Substitutions in an antibody against a Klebsiella type IV secretion protein

The target was a type IV secretion system protein from Klebsiella pneumoniae, possibly just one domain of it. Its site was a helical surface where acidic and polar side chains lay among hydrophobic ones.

Target sequence: KDIQLEQTDEIQNQVSQALGEINSLSNRVALAKDSKESQDLANSIQLKSVMLNTLTTQWEMSVKAADKREKVLEAERVKQWNQQQLNAPTADLNNL

Starting antibody Fv, heavy and light variable domains: VH: EVQLVESGGGLVQPGGSLRLSCATSGFTFSDYNMSWVRQPPGKALEWLGFIQSKKYGETTEYSASVKGRFSISRDNSQSILYLQMNTLRAEDSATYYCARNRGSGLRLAYWGQGTSVTVSS VL: DIVMTQSPSSLAVSAGEKVTMSCKSSQSLTLGNLKSAFLAWYQQKPGQSPKLLIYWLSRRHSGVPDRFTGSGSGTDFTLTINGVQAEDLAVYYCKQDFIGQTFGGGTKLELK

This is the structural model for those sequences.
Amino acid sequence: KDIQLEQTDEIQNQVSQALGEINSLSNRVALAKDSKESQDLANSIQLKSVMLNTLTTQWEMSVKAADKREKVLEAERVKQWNQQQLNAPTADLNNL
Amino acid sequence: EVQLVESGGGLVQPGGSLRLSCATSGFTFSDYNMSWVRQPPGKALEWLGFIQSKKYGETTEYSASVKGRFSISRDNSQSILYLQMNTLRAEDSATYYCARNRGSGLRLAYWGQGTSVTVSS
Amino acid sequence: DIVMTQSPSSLAVSAGEKVTMSCKSSQSLTLGNLKSAFLAWYQQKPGQSPKLLIYWLSRRHSGVPDRFTGSGSGTDFTLTINGVQAEDLAVYYCKQDFIGQTFGGGTKLELK
Repeated sequence: KDIQLEQTDEIQNQVSQALGEINSLSNRVALAKDSKESQDLANSIQLKSVMLNTLTTQWEMSVKAADKREKVLEAERVKQWNQQQLNAPTADLNNL
Repeated sequence: EVQLVESGGGLVQPGGSLRLSCATSGFTFSDYNMSWVRQPPGKALEWLGFIQSKKYGETTEYSASVKGRFSISRDNSQSILYLQMNTLRAEDSATYYCARNRGSGLRLAYWGQGTSVTVSS
Repeated sequence: DIVMTQSPSSLAVSAGEKVTMSCKSSQSLTLGNLKSAFLAWYQQKPGQSPKLLIYWLSRRHSGVPDRFTGSGSGTDFTLTINGVQAEDLAVYYCKQDFIGQTFGGGTKLELK
């Protein structure tokens, strides 16, 4: 399993949820009946926006970590192939 | 091995109801979000909705085209996903797929084979 | 709802050619200065369920050949197949998960 990809999936779920909640709250601002309701909605939107910024940063870092891990795994495959060439059996080993 | 198998499709009259099932195995069902997607014959894929994993409270979201008529639920003890379809219309005729994702609606890597629903008088 | 528009609706190419197909969203699928987007590409061969090709704009799903590349930004996205092969006969769909979830209308790839 790729734990890094599953963690990235979980962070995207939270980003998408935050985006949907902000969209819903924004629609409700248009229908607000008084200044208290409008201010309460605006405060909620601000809080969610701060959370969204944090989640977005975490998501980007997680994607970059997954990309870096893939580059490391490819380098290890190349390194292992090169090591196999250095350790290839000699004629003496083949005559055992 | 992850397996998703849809069932419950068939012929139904307009205005009728039908309940689809998606039997799952090979993974801890309650840890995953589950999605329904349909495809009318010869036409494009259409996302219908999803239900969150147990961790996220099993909340649901629906496309505008089916909201109010379709209901998604899950039985975590039996590892079965459901789609209840009410007030069916001819345009609901399609192959219905279930799909699994961890949390990203972009990474639907596991799909069932689909079950066919035909709404016709 | 975010509308996803794919073009062309179909195209035909010879094996070995480079193919480019477009997906446009009704609003941006990127957040701030991110170089990624909440966009995926799916392949559906005749008679089969869809298969995931690319997610988060440009990341290939495990097992997807490197001839498939995803690119774009903002509202404009492209799937490119470098050196089309016979097994690539399919319909290709883009999908967004920014607000709600929406598939595009599909681009049918045919081989001459």

Antibody residues are labelled heavy or light and numbered sequentially along each chain; all other residues belong to the target. Structures and outcomes alike were computed, and none was measured. Each trial was built on and compared with the working design, the best found up to then.

Trial 1. Heavy glycine 103 to threonine, light leucine 31 to valine and light phenylalanine 38 to leucine were together expected to hurt binding. In CDR-L1, light Val31 added contacts with Val15 and Trp59, but light Leu38 lost the aromatic ring's contact with Val15. Heavy Thr103 only grazed the target, and its neighbor heavy Ser104 lost a hydrogen bond to Gln12. The set was dropped.

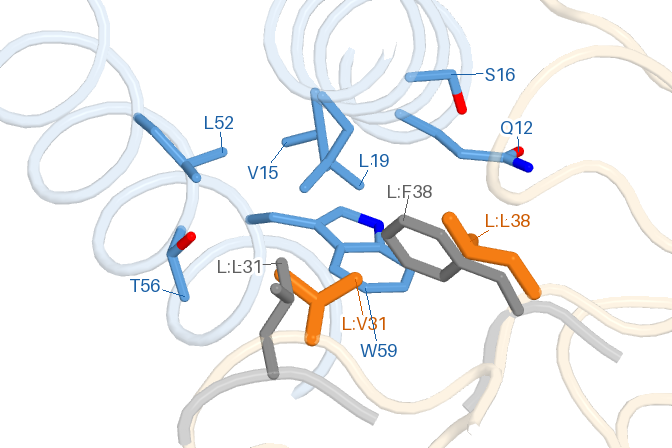
Light phenylalanine 38 to leucine and leucine 31 to valine near Gln12, Val15 and Trp59, with old side chains gray, new ones orange and target residues blue. Only one of the repeated predictions is pictured each time, with dashes for its possible hydrogen bonds; some don't hold up in repeat predictions, and the text doesn't count them.

Trial 2. With heavy serine 104 to aspartate, heavy arginine 107 to asparagine and light glycine 100 to isoleucine, computed binding went down. In CDR-H3, heavy Asp104 gave up the serine's hydrogen bond to Gln12 and, though its backbone bonded to Asn13, sat near Glu10, where like charges probably repelled. Heavy Asn107 lacked the arginine's salt bridge to Asp9, and light Ile100 made no lasting contact. None was kept.

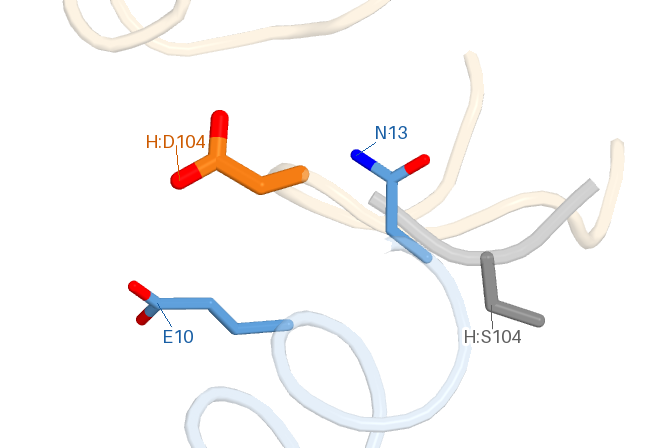
Heavy serine 104 to aspartate near Glu10 and Asn13, with the old binder laid onto the new pose.

Trial 3. Light glycine 100 to threonine was predicted to boost binding. The CDR-L3 glycine had made no stable contact, and the threonine only brushed Ser16. Larger changes came in CDR-H3, where heavy Ser104 gained a backbone hydrogen bond to Asn13 and heavy Leu106 settled against the same residue, although heavy Arg102 lost its salt bridge to Glu10. The benefit may therefore have been indirect, perhaps from a less flexible loop. This became the working design.

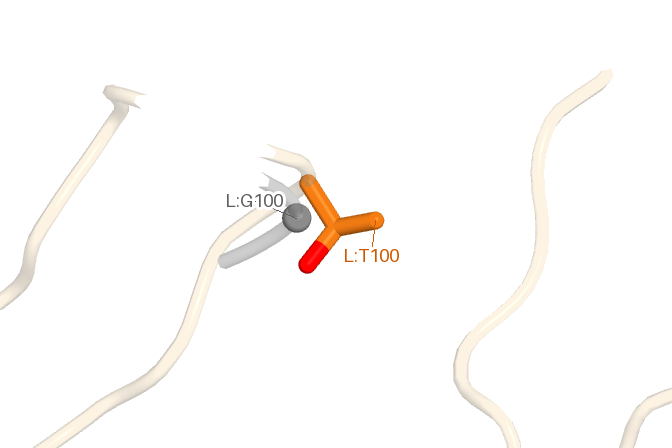
Light glycine 100 to threonine, with no target residue close enough to draw.

Trial 4. Light serine 36 to threonine, light aspartate 97 to asparagine and light phenylalanine 98 to leucine gave a variant expected to be a weaker binder. Light Thr36 still rested on Trp59, light Leu98 still met Leu19, and light Asn97 even added a hydrogen bond to Gln12. These contacts did not explain the decline, and the variant was set aside.

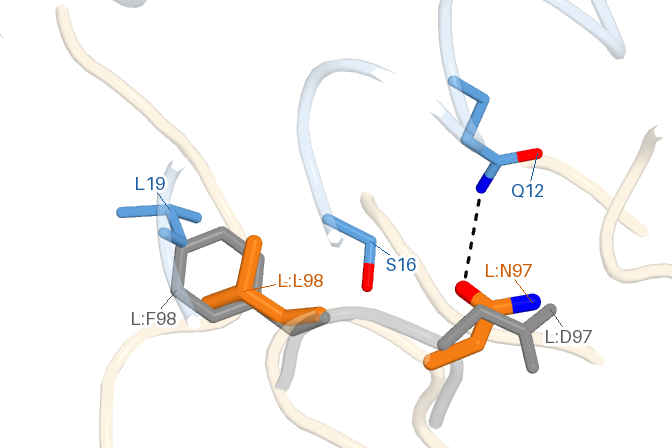
Light phenylalanine 98 to leucine and aspartate 97 to asparagine near Gln12, Ser16 and Leu19.

Trial 5. Heavy glutamine 52 to tyrosine, heavy glycine 105 to aspartate and light tyrosine 55 to glycine were computed to be strongly unfavorable. The variant could not be placed reliably on the target, so its contacts were unknown. Heavy Gln52 had hydrogen-bonded to Asn13, heavy Gly105 had lain near the acidic Asp9, and light Tyr55, in the framework, had skimmed Leu5. Added bulk, charge repulsion or a cavity could each have contributed. All were discarded.

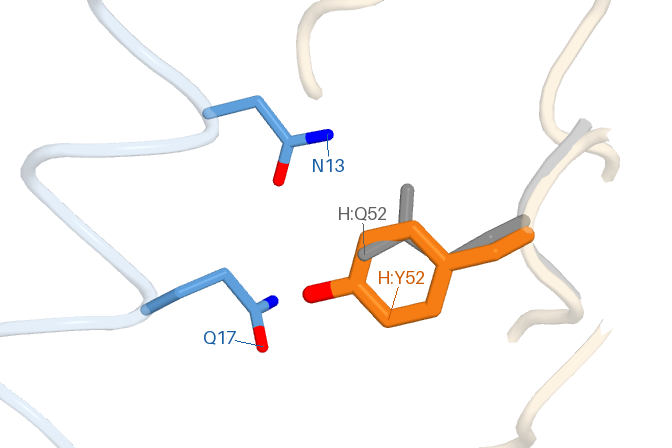
Heavy glutamine 52 to tyrosine near Asn13 and Gln17, with the variant laid onto the earlier design's pose.

Trial 6. Light threonine 100 to serine left computed binding about the same. Serine brushed Ser16 as threonine had, while light Leu34 lost touch with Thr56. The threonine's methyl group thus seemed dispensable, with either small hydroxyl side chain serving. Threonine stayed.

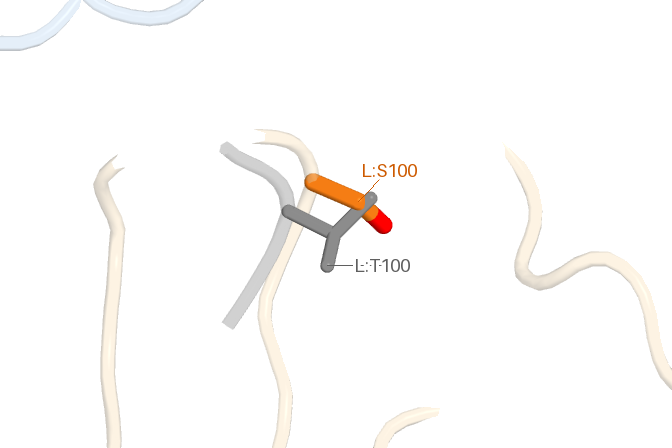
Light threonine 100 to serine, with no target residue within drawing range.

Trial 7. With light leucine 34 to methionine, light serine 36 to threonine and light isoleucine 99 to leucine, computed binding went up. Each kept its partners: light Met34 lay against Thr56, Trp59 and Glu60, light Thr36 against Trp59, and light Leu99 against Leu19 and Asn23. Backbone hydrogen bonds from light Asp97 and light Phe98 to Ser16 actually disappeared. A closer fit was possible, but the contacts did not account for the gain. All three entered the working design.

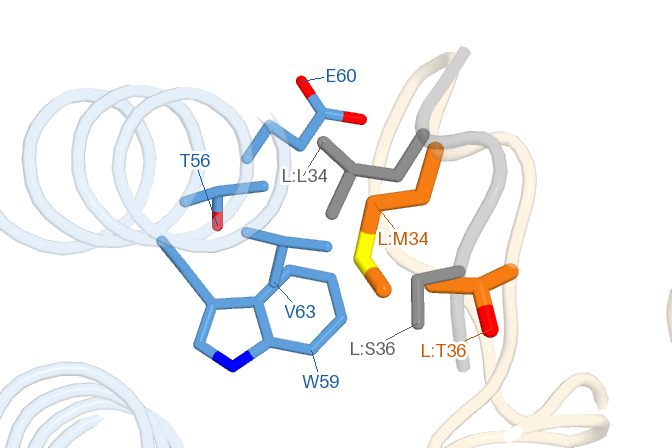
Light leucine 34 to methionine and serine 36 to threonine near Thr56, Trp59, Glu60 and Val63.

Trial 8. Heavy arginine 102 to tyrosine, light arginine 59 to glycine and light threonine 100 to isoleucine were predicted to diminish binding. Heavy Tyr102 still leaned on Glu6 and Asp9, but offered those acids no positive charge. In CDR-L2, light Gly59 lost both the salt bridge to Asp67 and the contact with Leu5, and light Ile100 no longer reached Ser16. Removing arginines from an acidic surface was a plausible cause. The set was rejected.

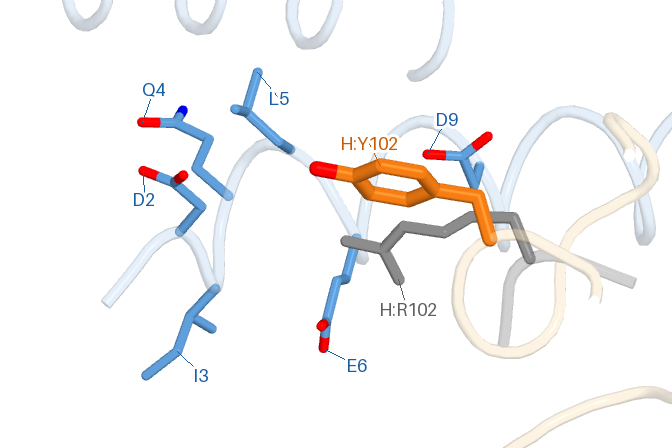
Heavy arginine 102 to tyrosine near Leu5, Glu6 and Asp9.

Trial 9. Heavy leucine 106 to phenylalanine, light aspartate 97 to asparagine and light leucine 99 to phenylalanine were computed to be unfavorable. Heavy Phe106 extended beyond Gln12 and Asn13 to Ser16, light Asn97 only grazed Gln12, and light Phe99 kept Leu19 and Asn23. Elsewhere, heavy Tyr56 lost its hydrogen bond to Gln14, so the larger rings may have shifted the fit. The working design stood.

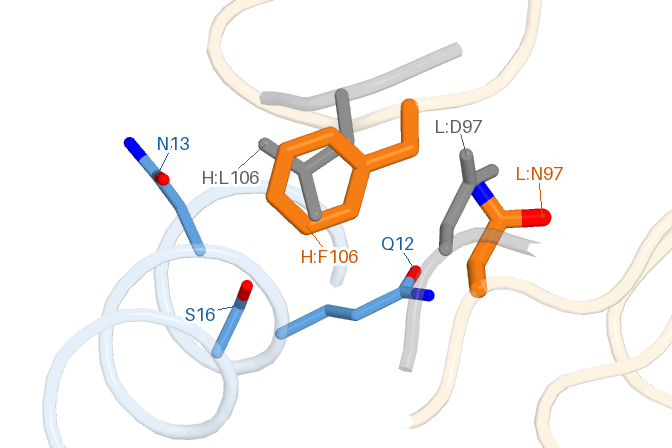
Heavy leucine 106 to phenylalanine and light aspartate 97 to asparagine near Gln12, Asn13 and Ser16.

Trial 10. Light phenylalanine 98 to leucine made little difference to computed binding. The leucine preserved the contact with Leu19 and formed a backbone hydrogen bond to Ser16, while light Leu31 lost touch with Leu19. An aromatic ring was apparently unnecessary for this hydrophobic contact. Phenylalanine was retained.

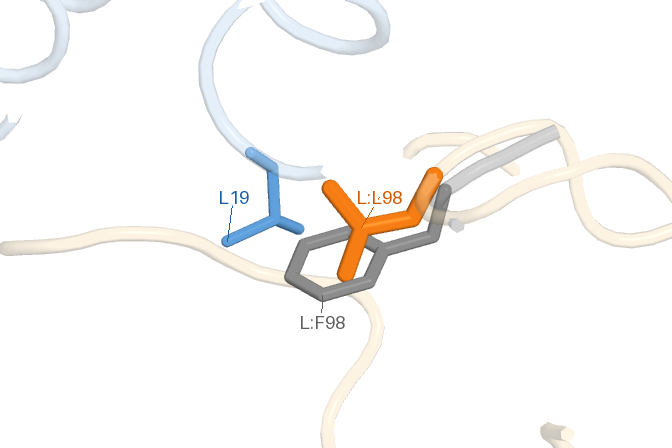
Light phenylalanine 98 to leucine beside Leu19.

Trial 11. Heavy glutamine 52 to asparagine, light leucine 31 to valine and light phenylalanine 98 to leucine were expected neither to help nor to hurt. The shorter amide of heavy Asn52 still hydrogen-bonded to Asn13. Light Val31 kept Leu52 and traded Leu19 for Thr56, while light Leu98 still covered Leu19. Preserving each side chain's chemistry seemed sufficient, but none was adopted.

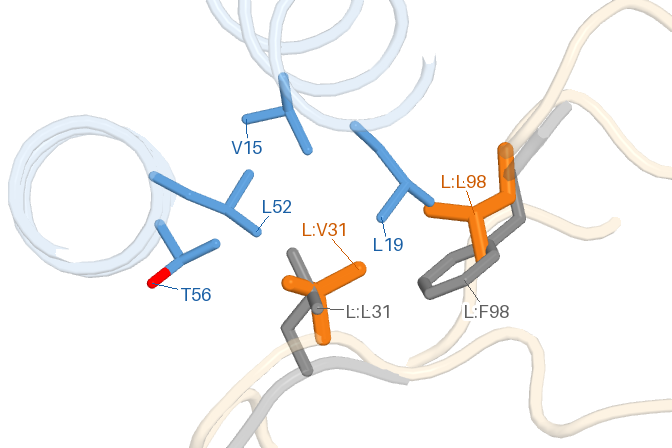
Light leucine 31 to valine and phenylalanine 98 to leucine near Val15, Leu19, Leu52 and Thr56.

Trial 12. After light tryptophan 56 to histidine, computed binding was essentially unchanged. The smaller CDR-L2 ring gave up contacts with Leu5, Asp9 and Val63, yet kept Thr8, Trp59 and the hydrogen bond to Gln12. Both rings carry a nitrogen able to donate such a bond, and the retained interactions may have been the important ones. Tryptophan remained.

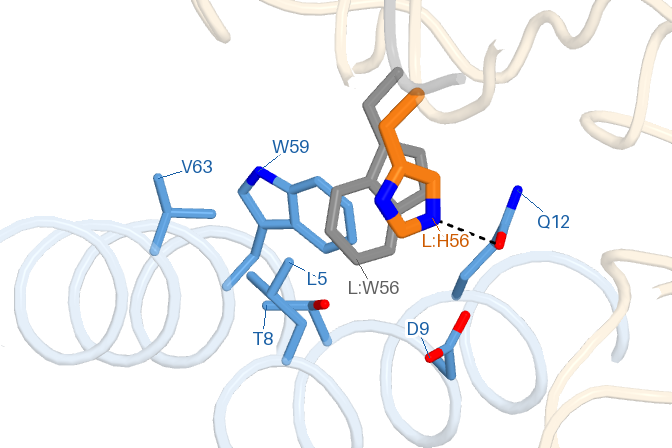
Light tryptophan 56 to histidine near Leu5, Thr8, Gln12, Trp59 and Val63.

Trial 13. Heavy phenylalanine 50 to glutamate, heavy lysine 55 to arginine and light tyrosine 55 to serine were expected to hurt binding severely. No dependable binding arrangement emerged. Previously, heavy Phe50 had skimmed Asn13 and Gln17, heavy Lys55 had formed a salt bridge with Glu10, and light Tyr55 had rested on Leu5. Since arginine preserves the charge, the lost aromatic rings were the likelier culprits, though neither was tested alone. The variant was abandoned.

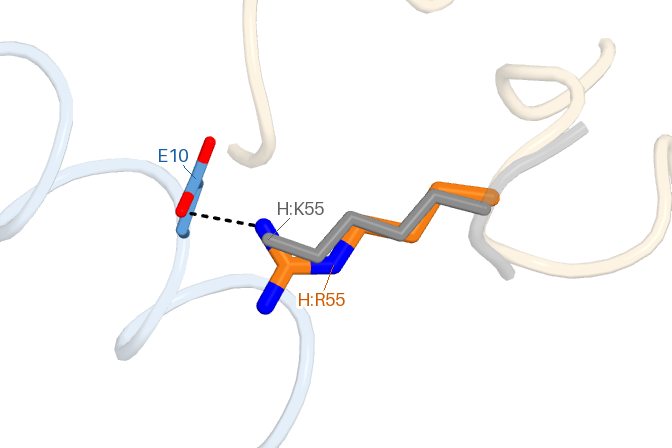
Heavy lysine 55 to arginine beside Glu10.

Trial 14. Light phenylalanine 38 to leucine, light aspartate 97 to phenylalanine and light leucine 99 to valine sent computed binding sharply down. Light Leu38 again missed Val15, and the shorter light Val99 missed Leu19. Light Phe97 pressed a nonpolar ring against Ser16, which the aspartate had only brushed, and heavy Ser104 lost its backbone bond to Asn13. Thinner hydrophobic coverage and misplaced bulk could both have mattered. Nothing was carried forward.

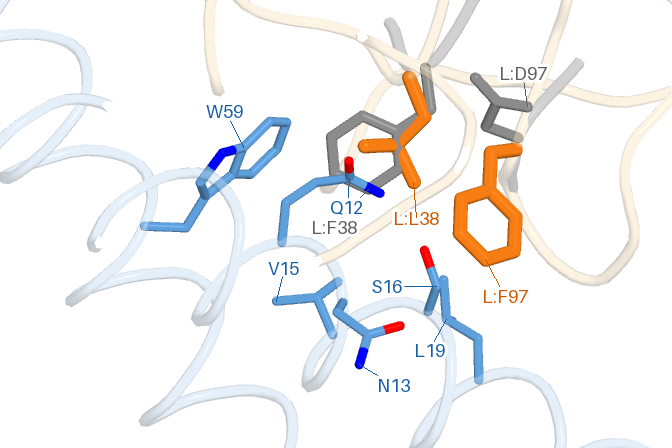
Light phenylalanine 38 to leucine and aspartate 97 to phenylalanine near Gln12, Val15, Ser16 and Trp59.

Trial 15. Heavy tyrosine 56 to histidine, light leucine 31 to phenylalanine and light phenylalanine 98 to isoleucine were predicted to diminish binding greatly. In CDR-H2, heavy His56 kept a hydrogen bond to Glu10 but lost the tyrosine's bond to Gln14 and its packing against both. Heavy Lys55 also lost its salt bridge to Glu10. Light Phe31 lost Leu52, while light Ile98 kept Leu19. A looser hold around Glu10 may have contributed, and the set was dropped.

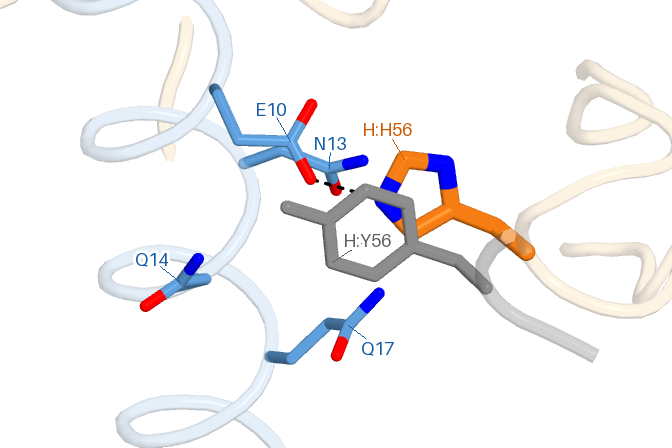
Heavy tyrosine 56 to histidine near Glu10, Asn13 and Gln14.

Trial 16. Heavy serine 104 to threonine, heavy arginine 107 to asparagine and light leucine 57 to aspartate were expected to help binding. Heavy Thr104 kept the backbone bond to Asn13. Heavy Asn107 exchanged the salt bridge to Asp9 for a hydrogen bond to Gln12, and heavy Arg102 took over that bridge. Light Asp57, like the leucine, made no lasting contact. The same asparagine had appeared in trial 2, so its companions, including a neutral residue at heavy 104, probably mattered. All three were kept.

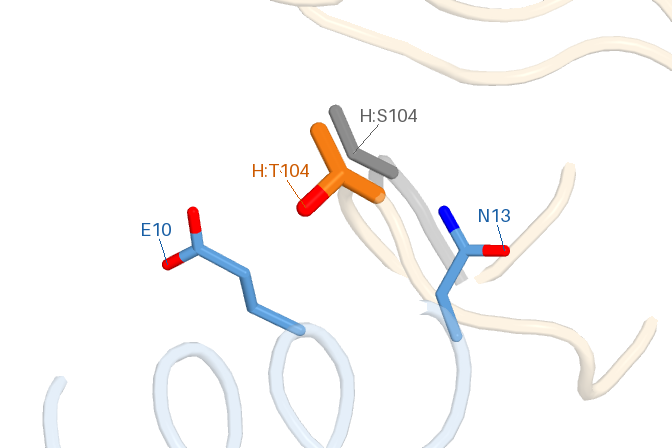
Heavy serine 104 to threonine near Glu10 and Asn13.

The best design combined the substitutions of trials 3, 7 and 16. It had a confidently modelled interface and was expected to be a much stronger binder than the starting antibody.

Final sequence: VH: EVQLVESGGGLVQPGGSLRLSCATSGFTFSDYNMSWVRQPPGKALEWLGFIQSKKYGETTEYSASVKGRFSISRDNSQSILYLQMNTLRAEDSATYYCARNRGTGLNLAYWGQGTSVTVSS VL: DIVMTQSPSSLAVSAGEKVTMSCKSSQSLTLGNMKTAFLAWYQQKPGQSPKLLIYWDSRRHSGVPDRFTGSGSGTDFTLTINGVQAEDLAVYYCKQDFLTQTFGGGTKLELK

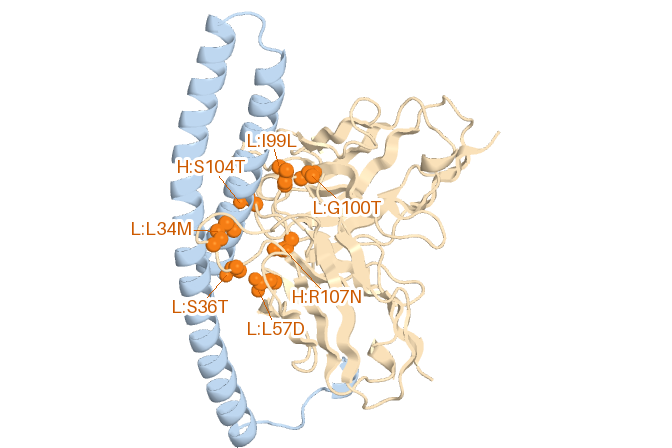
The final complex, with the target pale blue, the binder pale orange and side chains that differ from the start as orange spheres.

Along the target's acidic and polar stretch, the predictions favored positive charge and hydrogen-bonding groups. Heavy Arg102 paired with Asp9, heavy Tyr56 bonded to Glu10, and an amide at heavy 52 bonded to Asn13, as did the backbone of the small, neutral residue at heavy 104. Heavy Asn107 and a nitrogen-bearing ring at light 56 engaged Gln12, with heavy Leu106 alongside. On the other helix, light Arg59 paired with Asp67.

For the hydrophobic patches, they favored light Phe38 against Val15 and Trp59, light Met34 and light Thr36 around Trp59, and light Tyr55 against Leu5. Leu19 was well served by phenylalanine or leucine at light 98 and leucine at light 99. Light 100 suited a small hydroxyl side chain, and its threonine was the only gain traced to a single substitution.

The predictions disfavored variants that put acids at heavy 104 or 105, removed both heavy Arg102 and light Arg59, shrank light Phe38, light Tyr55 or heavy Tyr56, replaced light Asp97, or added large rings at heavy 52, heavy 106, light 31 or light 99. Each of those changes came with others, so they marked combinations to avoid, with individual blame unresolved.